User: The target is the siderophore-iron reductase FhuF from Alcanivorax, possibly just one domain of it.

Target sequence: MIPALAPLFQGGFAHYGERLRLAQPDDPALPLTALLDPAVLDVQLQAFRSNFAQEDPRAVLSIWSKYYFLYLVPPVLAANLILQRDLPLDPHAMRVEMDPTGLPAVFVFADEGGPLAPPLHGLDRFASLLQDNLAFMIDGWQQRYDLSGKVLWSNASRYLRWFVQELSRFGLPEPMWAPGKSLLEAKAYADGTRNPLYQAYVERFRRDDGEPLSVRKLCCIRYLLPDTELCEDCPRLCHS

Starting minibinder: MRRFDDDDELELYKFLIVLMEIALALANVSEEEQEKFNKKAEEKIEAVENGELTPEEMYDHMAEFAGFLKRRR

Predicted starting complex, target first:
């Protein structure tokens, strides 16, 4: 656990904080950028999905990427929003421990980061997560596995959206949740660079009962694998 | 394999429950009442692991209980 984040991981559920730690001298964890090398990542995808060699690697990577985002995004957002702390998220300075099932177990940080620099509003507040880490890793996976970066951004948006929406319901002071709205609602960074998360979710109507459902704009393509079901927010559940 | 989405949701719901506890502390709910919240959360997690509740049901119960504790403070 990273000491500066201790306030986020109090009580019986402190376990989530064990997914983040500081680097040690001669740390044996893999460089995070190693997950961009197919010689390394294919071993992880094979451990994750026993039939990987016979399946579409884009679909396996898409499903696998959801765990990367699930384990990294919520604690980073909590640090940013609740503690106003900017973690060092450059993949060239990070390492990762992998579990036996090929999933990220622990993200390893060079240091504890520091206070967020102003502005504390808008999309730029989240640039270390979105640009330093997510854009870099997503671009690398797109290039090496021919998986659309837009699909990967859509996968990440699920956990960003879920976290921000639920955080707003806990009665925390407004500065601890309201800035998170920019993640999905801002069209662009201050410099005009487009937000890849903008309009990631759309309102549609469910095919089987006609009820309204907020669904992803882009499918995660898991349906290409033989033993998977559609996710709960899949656009394929609804009329186009 | 069919349970990928269930496993995803459980871990995130557990983290969100941790953040509910932070909100209780900031609302000046006593340490004794916060301990009751923690014990209830442990019971609900065990119920999910035993197949007696879904992760969403656990989360909804904990959110309701947090609201109750805030109103009583």
């Amino acid at each position: 656990m990273i000491p500066a984040l201790a306030p986020l991981f109090q009580g019986g559920f402190a376990h989530y904080g064990e997914r983040l730690r500081l680097a040690q001298p001669d740390d044996p964890a893999l460089p995070l950028t190693a997950l961009l090398d197919p010689a390394v990542l294919d071993v992880q995808l094979q451990a994750f999905r026993s039939n990987f060699a016979q399946e579409d690697p884009r679909a396996v990577l898409s499903i696998w990427s959801k765990y990367y985002f699930l384990y990294l995004v919520p604690p980073v957002l909590a640090a940013n929003l609740i503690l106003q702390r900017d973690l060092p998220l450059d993949p060239h300075a990070m390492r990762v421990e992998m579990d036996p099932t090929g999933l990220p177990a622990v993200f390893v940080f060079a240091d504890e980061g520091g206070p967020l620099a102003p502005p504390l509003h808008g999309l730029d507040r989240f640039a270390s997560l979105l640009q330093d880490n997510l854009a870099f890793m997503i671009d690398g996976w797109q290039q090496r596995y021919d998986l659309s970066g837009k699909v990967l951004w859509s996968n990440a948006s699920r956990y960003l959206r879920w976290f921000v929406q639920e955080l707003s319901r806990f009665g925390l002071p407004e500065p601890m949740w309201a800035p998170g709205k920019s993640l999905l609602e801002a069209k662009a960074y201050a410099d005009g660079t487009r937000n890849p998360l903008y309009q990631a979710y759309v309102e549609r109507f469910r095919r089987d009962d006609g009820e309204p459902l907020s669904v992803r704009k882009l499918c995660c393509i898991r349906y290409l694998l033989p033993d998977t079901e559609l996710c709960e927010d899949c656009p394929r559940l609804c009329h186009s | 394999m069919r349970r990928f989405d269930d496993d995803d949701e459980l871990e995130l719901y557990k983290f969100l429950i941790v953040l509910m506890e932070i909100a209780l502390a900031l609302a000046n709910v006593s340490e004794e009442e916060q301990e009751k919240f923690n014990k209830k959360a442990e019971e609900k997690i065990e119920a999910v692991e035993n197949g007696e509740l879904t992760p969403e049901e656990m989360y909804d119960h904990m959110a309701e209980f947090a609201g109750f504790l805030k109103r009583r403070r």

Reply: All structures and outcomes here come from computer prediction, not from experiment.

User: The first round is R2M. Binder R2 sits in a loop, with no stable hold on the target. What happens?

Reply: The substitution is predicted to impair binding, so the start remains the working design. Methionine reaches target W162, but binder F4 loses target I63 and its backbone hydrogen bond to target Y67. Shifting the loop may cost more than it gains.

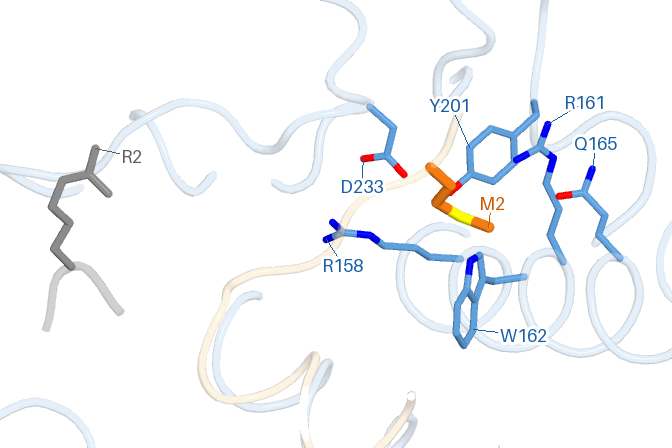
R2M near target W162, with the old binder overlaid on the new pose; old side chains are gray, new ones orange and target residues blue. The close-ups each come from a single predicted structure, whose polar contacts are dashed; the description keeps to bonds found in a majority of the models.

User: Binder E11, in the first helix, touches target Y16 and Y71 and forms a salt bridge with R19. What about E11L?

Reply: It is expected to hurt badly. Leucine lies against target Y16, L70 and Y71 but cannot pair with R19, which suggests that the charge matters here.

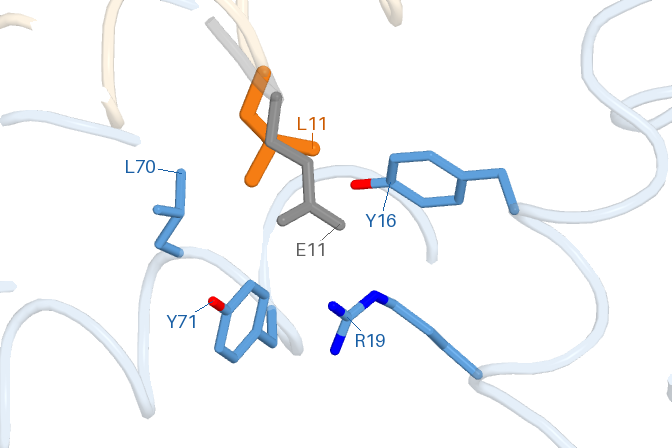
E11L with target Y16, R19, L70 and Y71.

User: On the same helix, binder Y13 rests against target W162. How does Y13S fare?

Reply: Predicted binding is greatly impaired. Serine makes no lasting contact, probably because it is too short to reach the tryptophan.

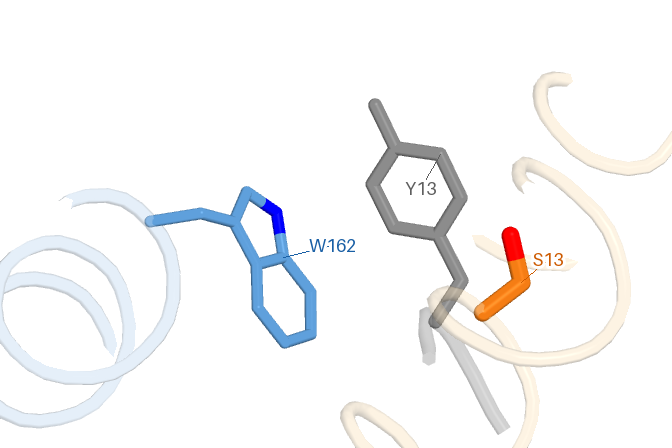
Y13S beside target W162.

User: Next is L12I, where the binder's leucine meets target P74 and W162.

Reply: This is expected to hurt a great deal. Isoleucine keeps target W162 and adds L70 and Y159, but loses P74. Branching closer to the backbone may fit this hydrophobic site poorly.

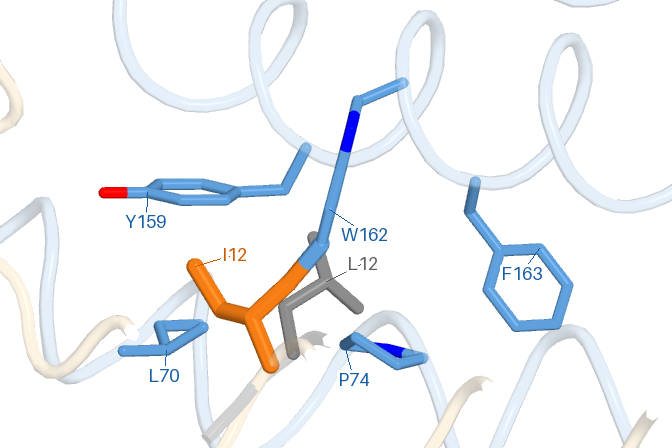
L12I among target L70, P74, Y159, W162 and F163.

User: What does R2Y do, replacing that unengaged loop arginine?

Reply: It is predicted to impair binding. Tyrosine finds target R49, while binder F4 loses its hydrogen bond to target Y67 and binder D5 its salt bridge to target R222. Again, the loop seems to be displaced.

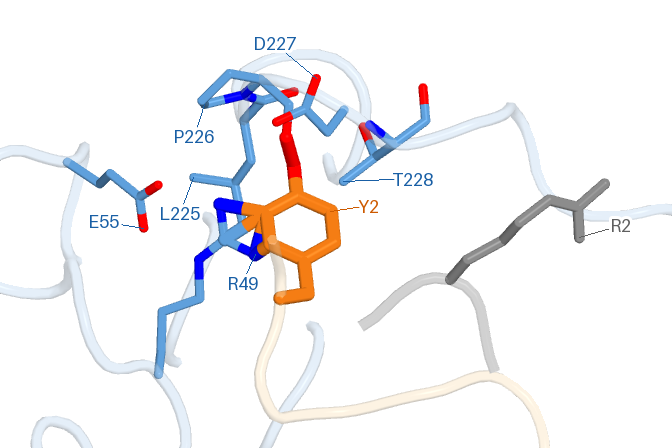
R2Y near target R49, with the old binder overlaid on the new pose.

User: And L12F, putting a ring where the binder's leucine touches target P74 and W162?

Reply: A large loss of binding is predicted. Phenylalanine keeps both partners and adds target L70, Y159 and F163, but binder E9 loses target W162 and binder L16 loses target F163. The ring may crowd its neighbors. Together with L12I, this suggests that the site needs leucine's particular shape.

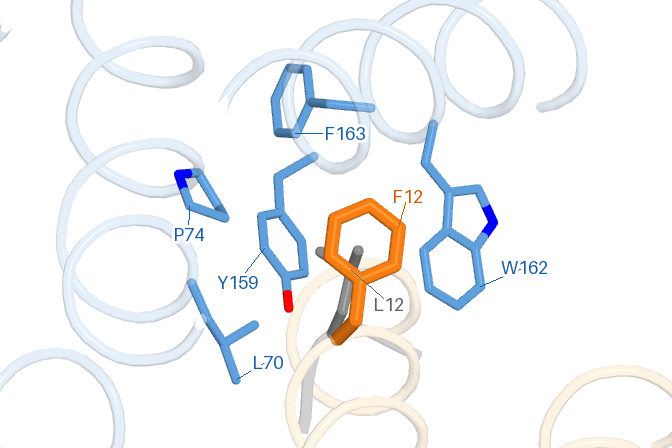
L12F among target L70, P74, Y159, W162 and F163.

User: Binder D8, early in the first helix, touches target L70 and hydrogen-bonds to Y159. What about D8Q?

Reply: It is expected to hurt. Glutamine preserves both interactions and adds target Y67, although binder L12 slips off target P74. A short, negative side chain may suit a spot near target K66 and R158 better.

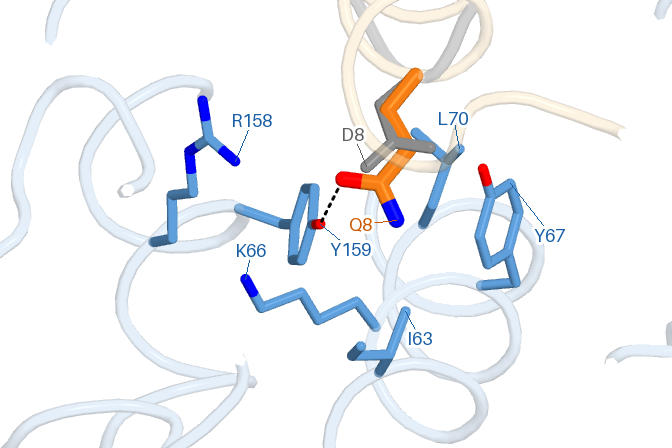
D8Q with target K66, Y67, L70, R158 and Y159.

User: R2K keeps the positive charge of the binder arginine that has no regular partner. What follows?

Reply: This too is predicted to impair binding. Lysine finds no partner either, and the contacts don't explain why arginine beats all three replacements.

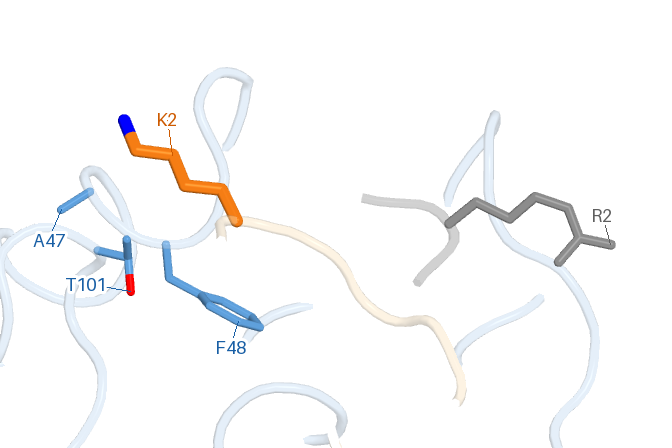
R2K near target A47, F48 and T101, with the old binder overlaid on the new pose.

User: Further along the first helix, binder L26 leans on target M176. How does L26Y do?

Reply: It is expected to hurt severely. The prediction cannot place this variant on the target reliably, so its contacts are unknown. Excess bulk is one possible cause.

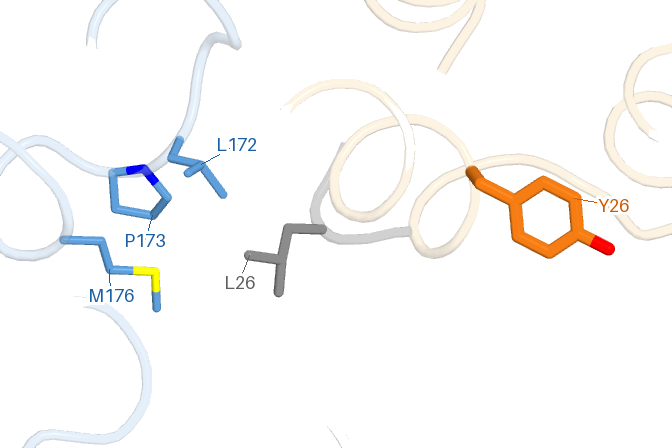
L26Y near target L172, P173 and M176, with the variant overlaid on the earlier design's pose.

User: What about L26F, for that same leucine against target M176?

Reply: Predicted binding is impaired, though less than with tyrosine. Phenylalanine touches target L172 and P173 as well as M176. Both rings may fit awkwardly here, with tyrosine's hydroxyl perhaps adding a penalty among nonpolar neighbors.

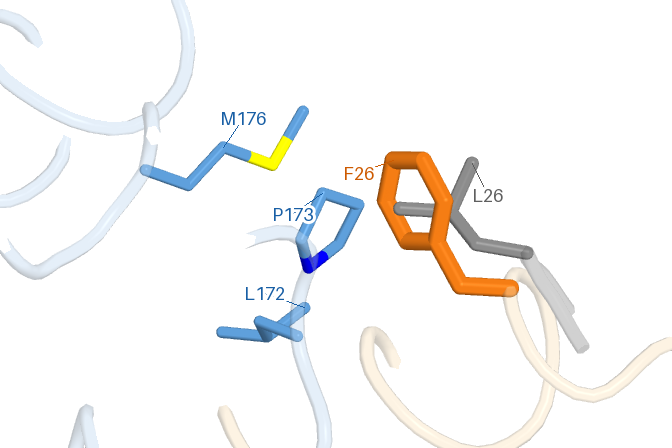
L26F with target L172, P173 and M176.

User: Y13F removes only the hydroxyl from the binder tyrosine lying on target W162. What is the result?

Reply: The substitution is predicted to impair binding sharply. Like serine, phenylalanine fails to hold target W162, and in both variants binder E9 loses it too. A ring alone is apparently insufficient. The hydroxyl may help position it, though no hydrogen bond to the target shows this.

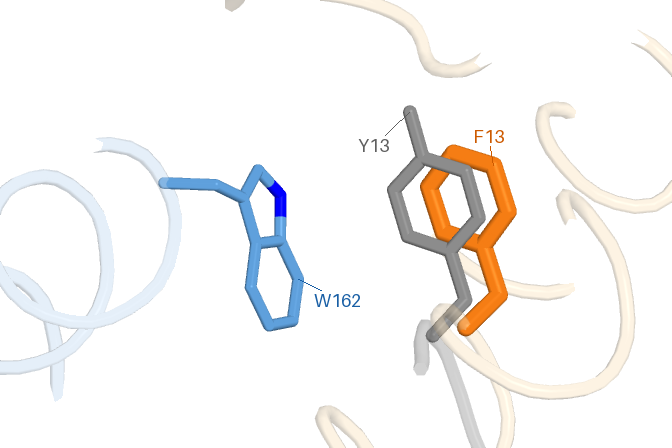
Y13F beside target W162.

User: In the second helix, binder N38 only grazes target G11 and G12. What does N38E do?

Reply: It is predicted to improve binding, and it enters the working design. Glutamate lies against target G11 and F13 and hydrogen-bonds to the backbone of G12. Its extra length probably lets it reach this loop, where glycines leave the backbone accessible. Binder D8 also gains a salt bridge with target R158.

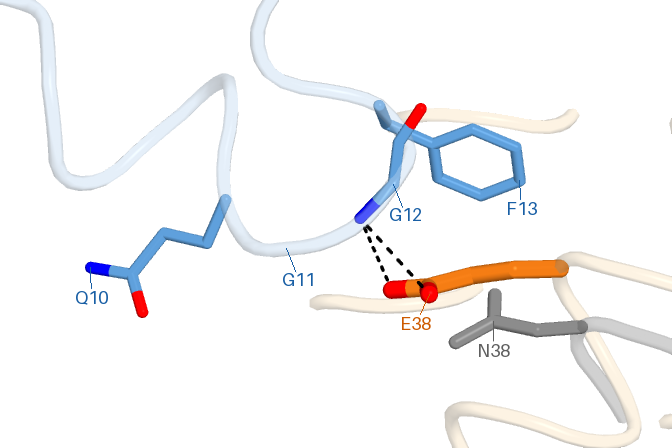
N38E beside target Q10, G11, G12 and F13.

User: Binder F15, in the first helix, nestles among target F9, P74, P75, A78 and F163. What about F15N?

Reply: Compared with the new working design, it is expected to hurt. Asparagine retains only target P74. A small polar group probably leaves this hydrophobic pocket underfilled.

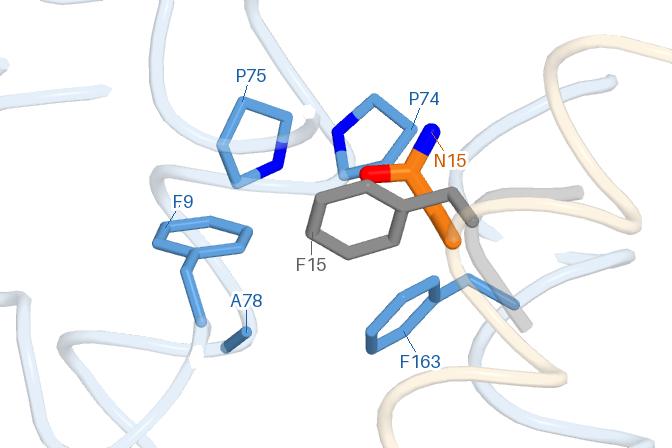
F15N among target F9, P74, P75, A78 and F163.

User: Binder D7, in the loop before the first helix, touches target Y67. How does D7T fare?

Reply: Predicted binding is essentially unchanged, so D7 stays. Threonine just brushes target Y67, and binder F4 moves from target F48, I63 and Y67 to E232. The loop may have several comparable resting places.

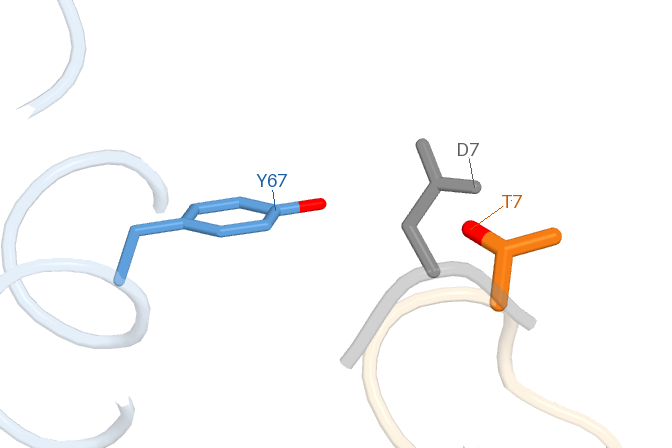
D7T beside target Y67.

User: In the third helix, binder K70 hydrogen-bonds to the backbone of target F170. What happens with K70F?

Reply: The substitution is expected to hurt. Phenylalanine rests on target F170 but cannot donate that hydrogen bond, and binder D8 loses its salt bridge with target R158. The added packing apparently doesn't compensate.

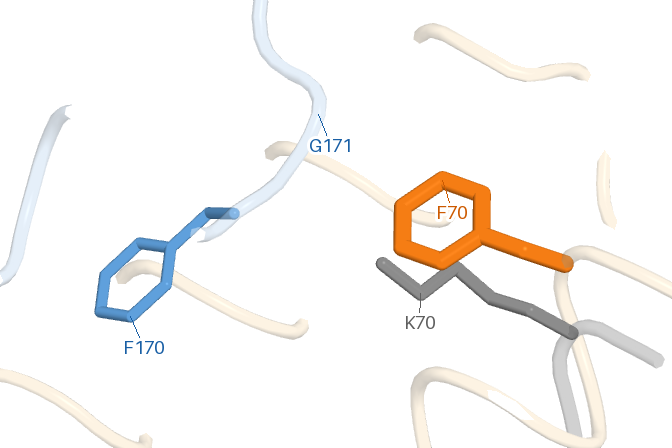
K70F beside target F170 and G171.

User: Binder I22, in the first helix, touches target L8. What about I22V?

Reply: This is expected to help, and it joins N38E in the working design. Valine keeps target L8, which binder L19 now touches as well, while binder F4 leaves target F48, I63 and Y67. The smaller side chain may let the helix settle closer.

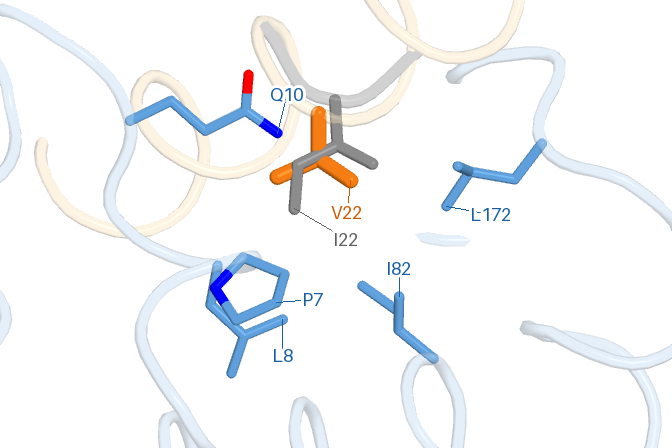
I22V with target P7, L8, Q10, I82 and L172.

User: Which design is best overall?

Reply: The one carrying N38E and I22V. It is predicted to bind far better than the start, with a confidently modelled interface.

Final sequence: MRRFDDDDELELYKFLIVLMEVALALANVSEEEQEKFEKKAEEKIEAVENGELTPEEMYDHMAEFAGFLKRRR

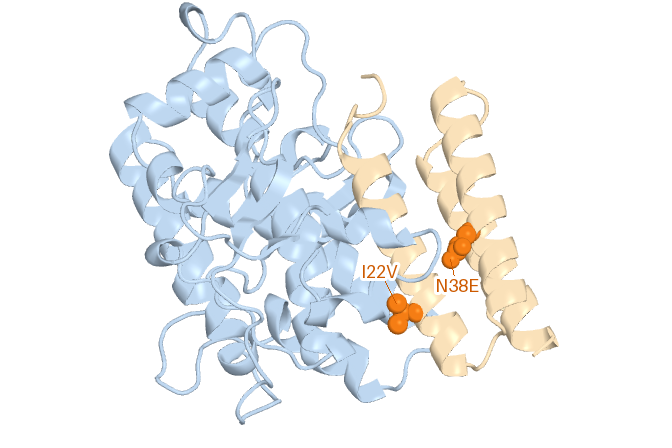
The final complex, with the target pale blue, the binder pale orange and the side chains that differ from the start as orange spheres.

User: What does this target want from a binder?

Reply: The predictions favor a first helix whose nonpolar residues fit closely. That means binder L12 against target P74 and W162, Y13 on target W162, F15 in the pocket around target F9 and F163, a compact V22 on target L8, and L26 on target M176. Binder L16, L19, M20 and A23 cover the surface around target F170, though they go untested.

Around this core, they favor acidic binder D8 by target R158 and Y159, with binder E38 and K70 hydrogen-bonding to the backbones of target G12 and F170, respectively. Glutamate also beats leucine at binder position 11, although its salt bridge is absent from the final model. Arginine is preferred at binder position 2 for unclear reasons, while position 7 tolerates threonine.

The predictions argue against rings at binder positions 12 and 26, isoleucine at 12, trimming Y13 or F15, and trading polar partners for hydrophobic packing. Touching more of the target does not by itself improve predicted binding.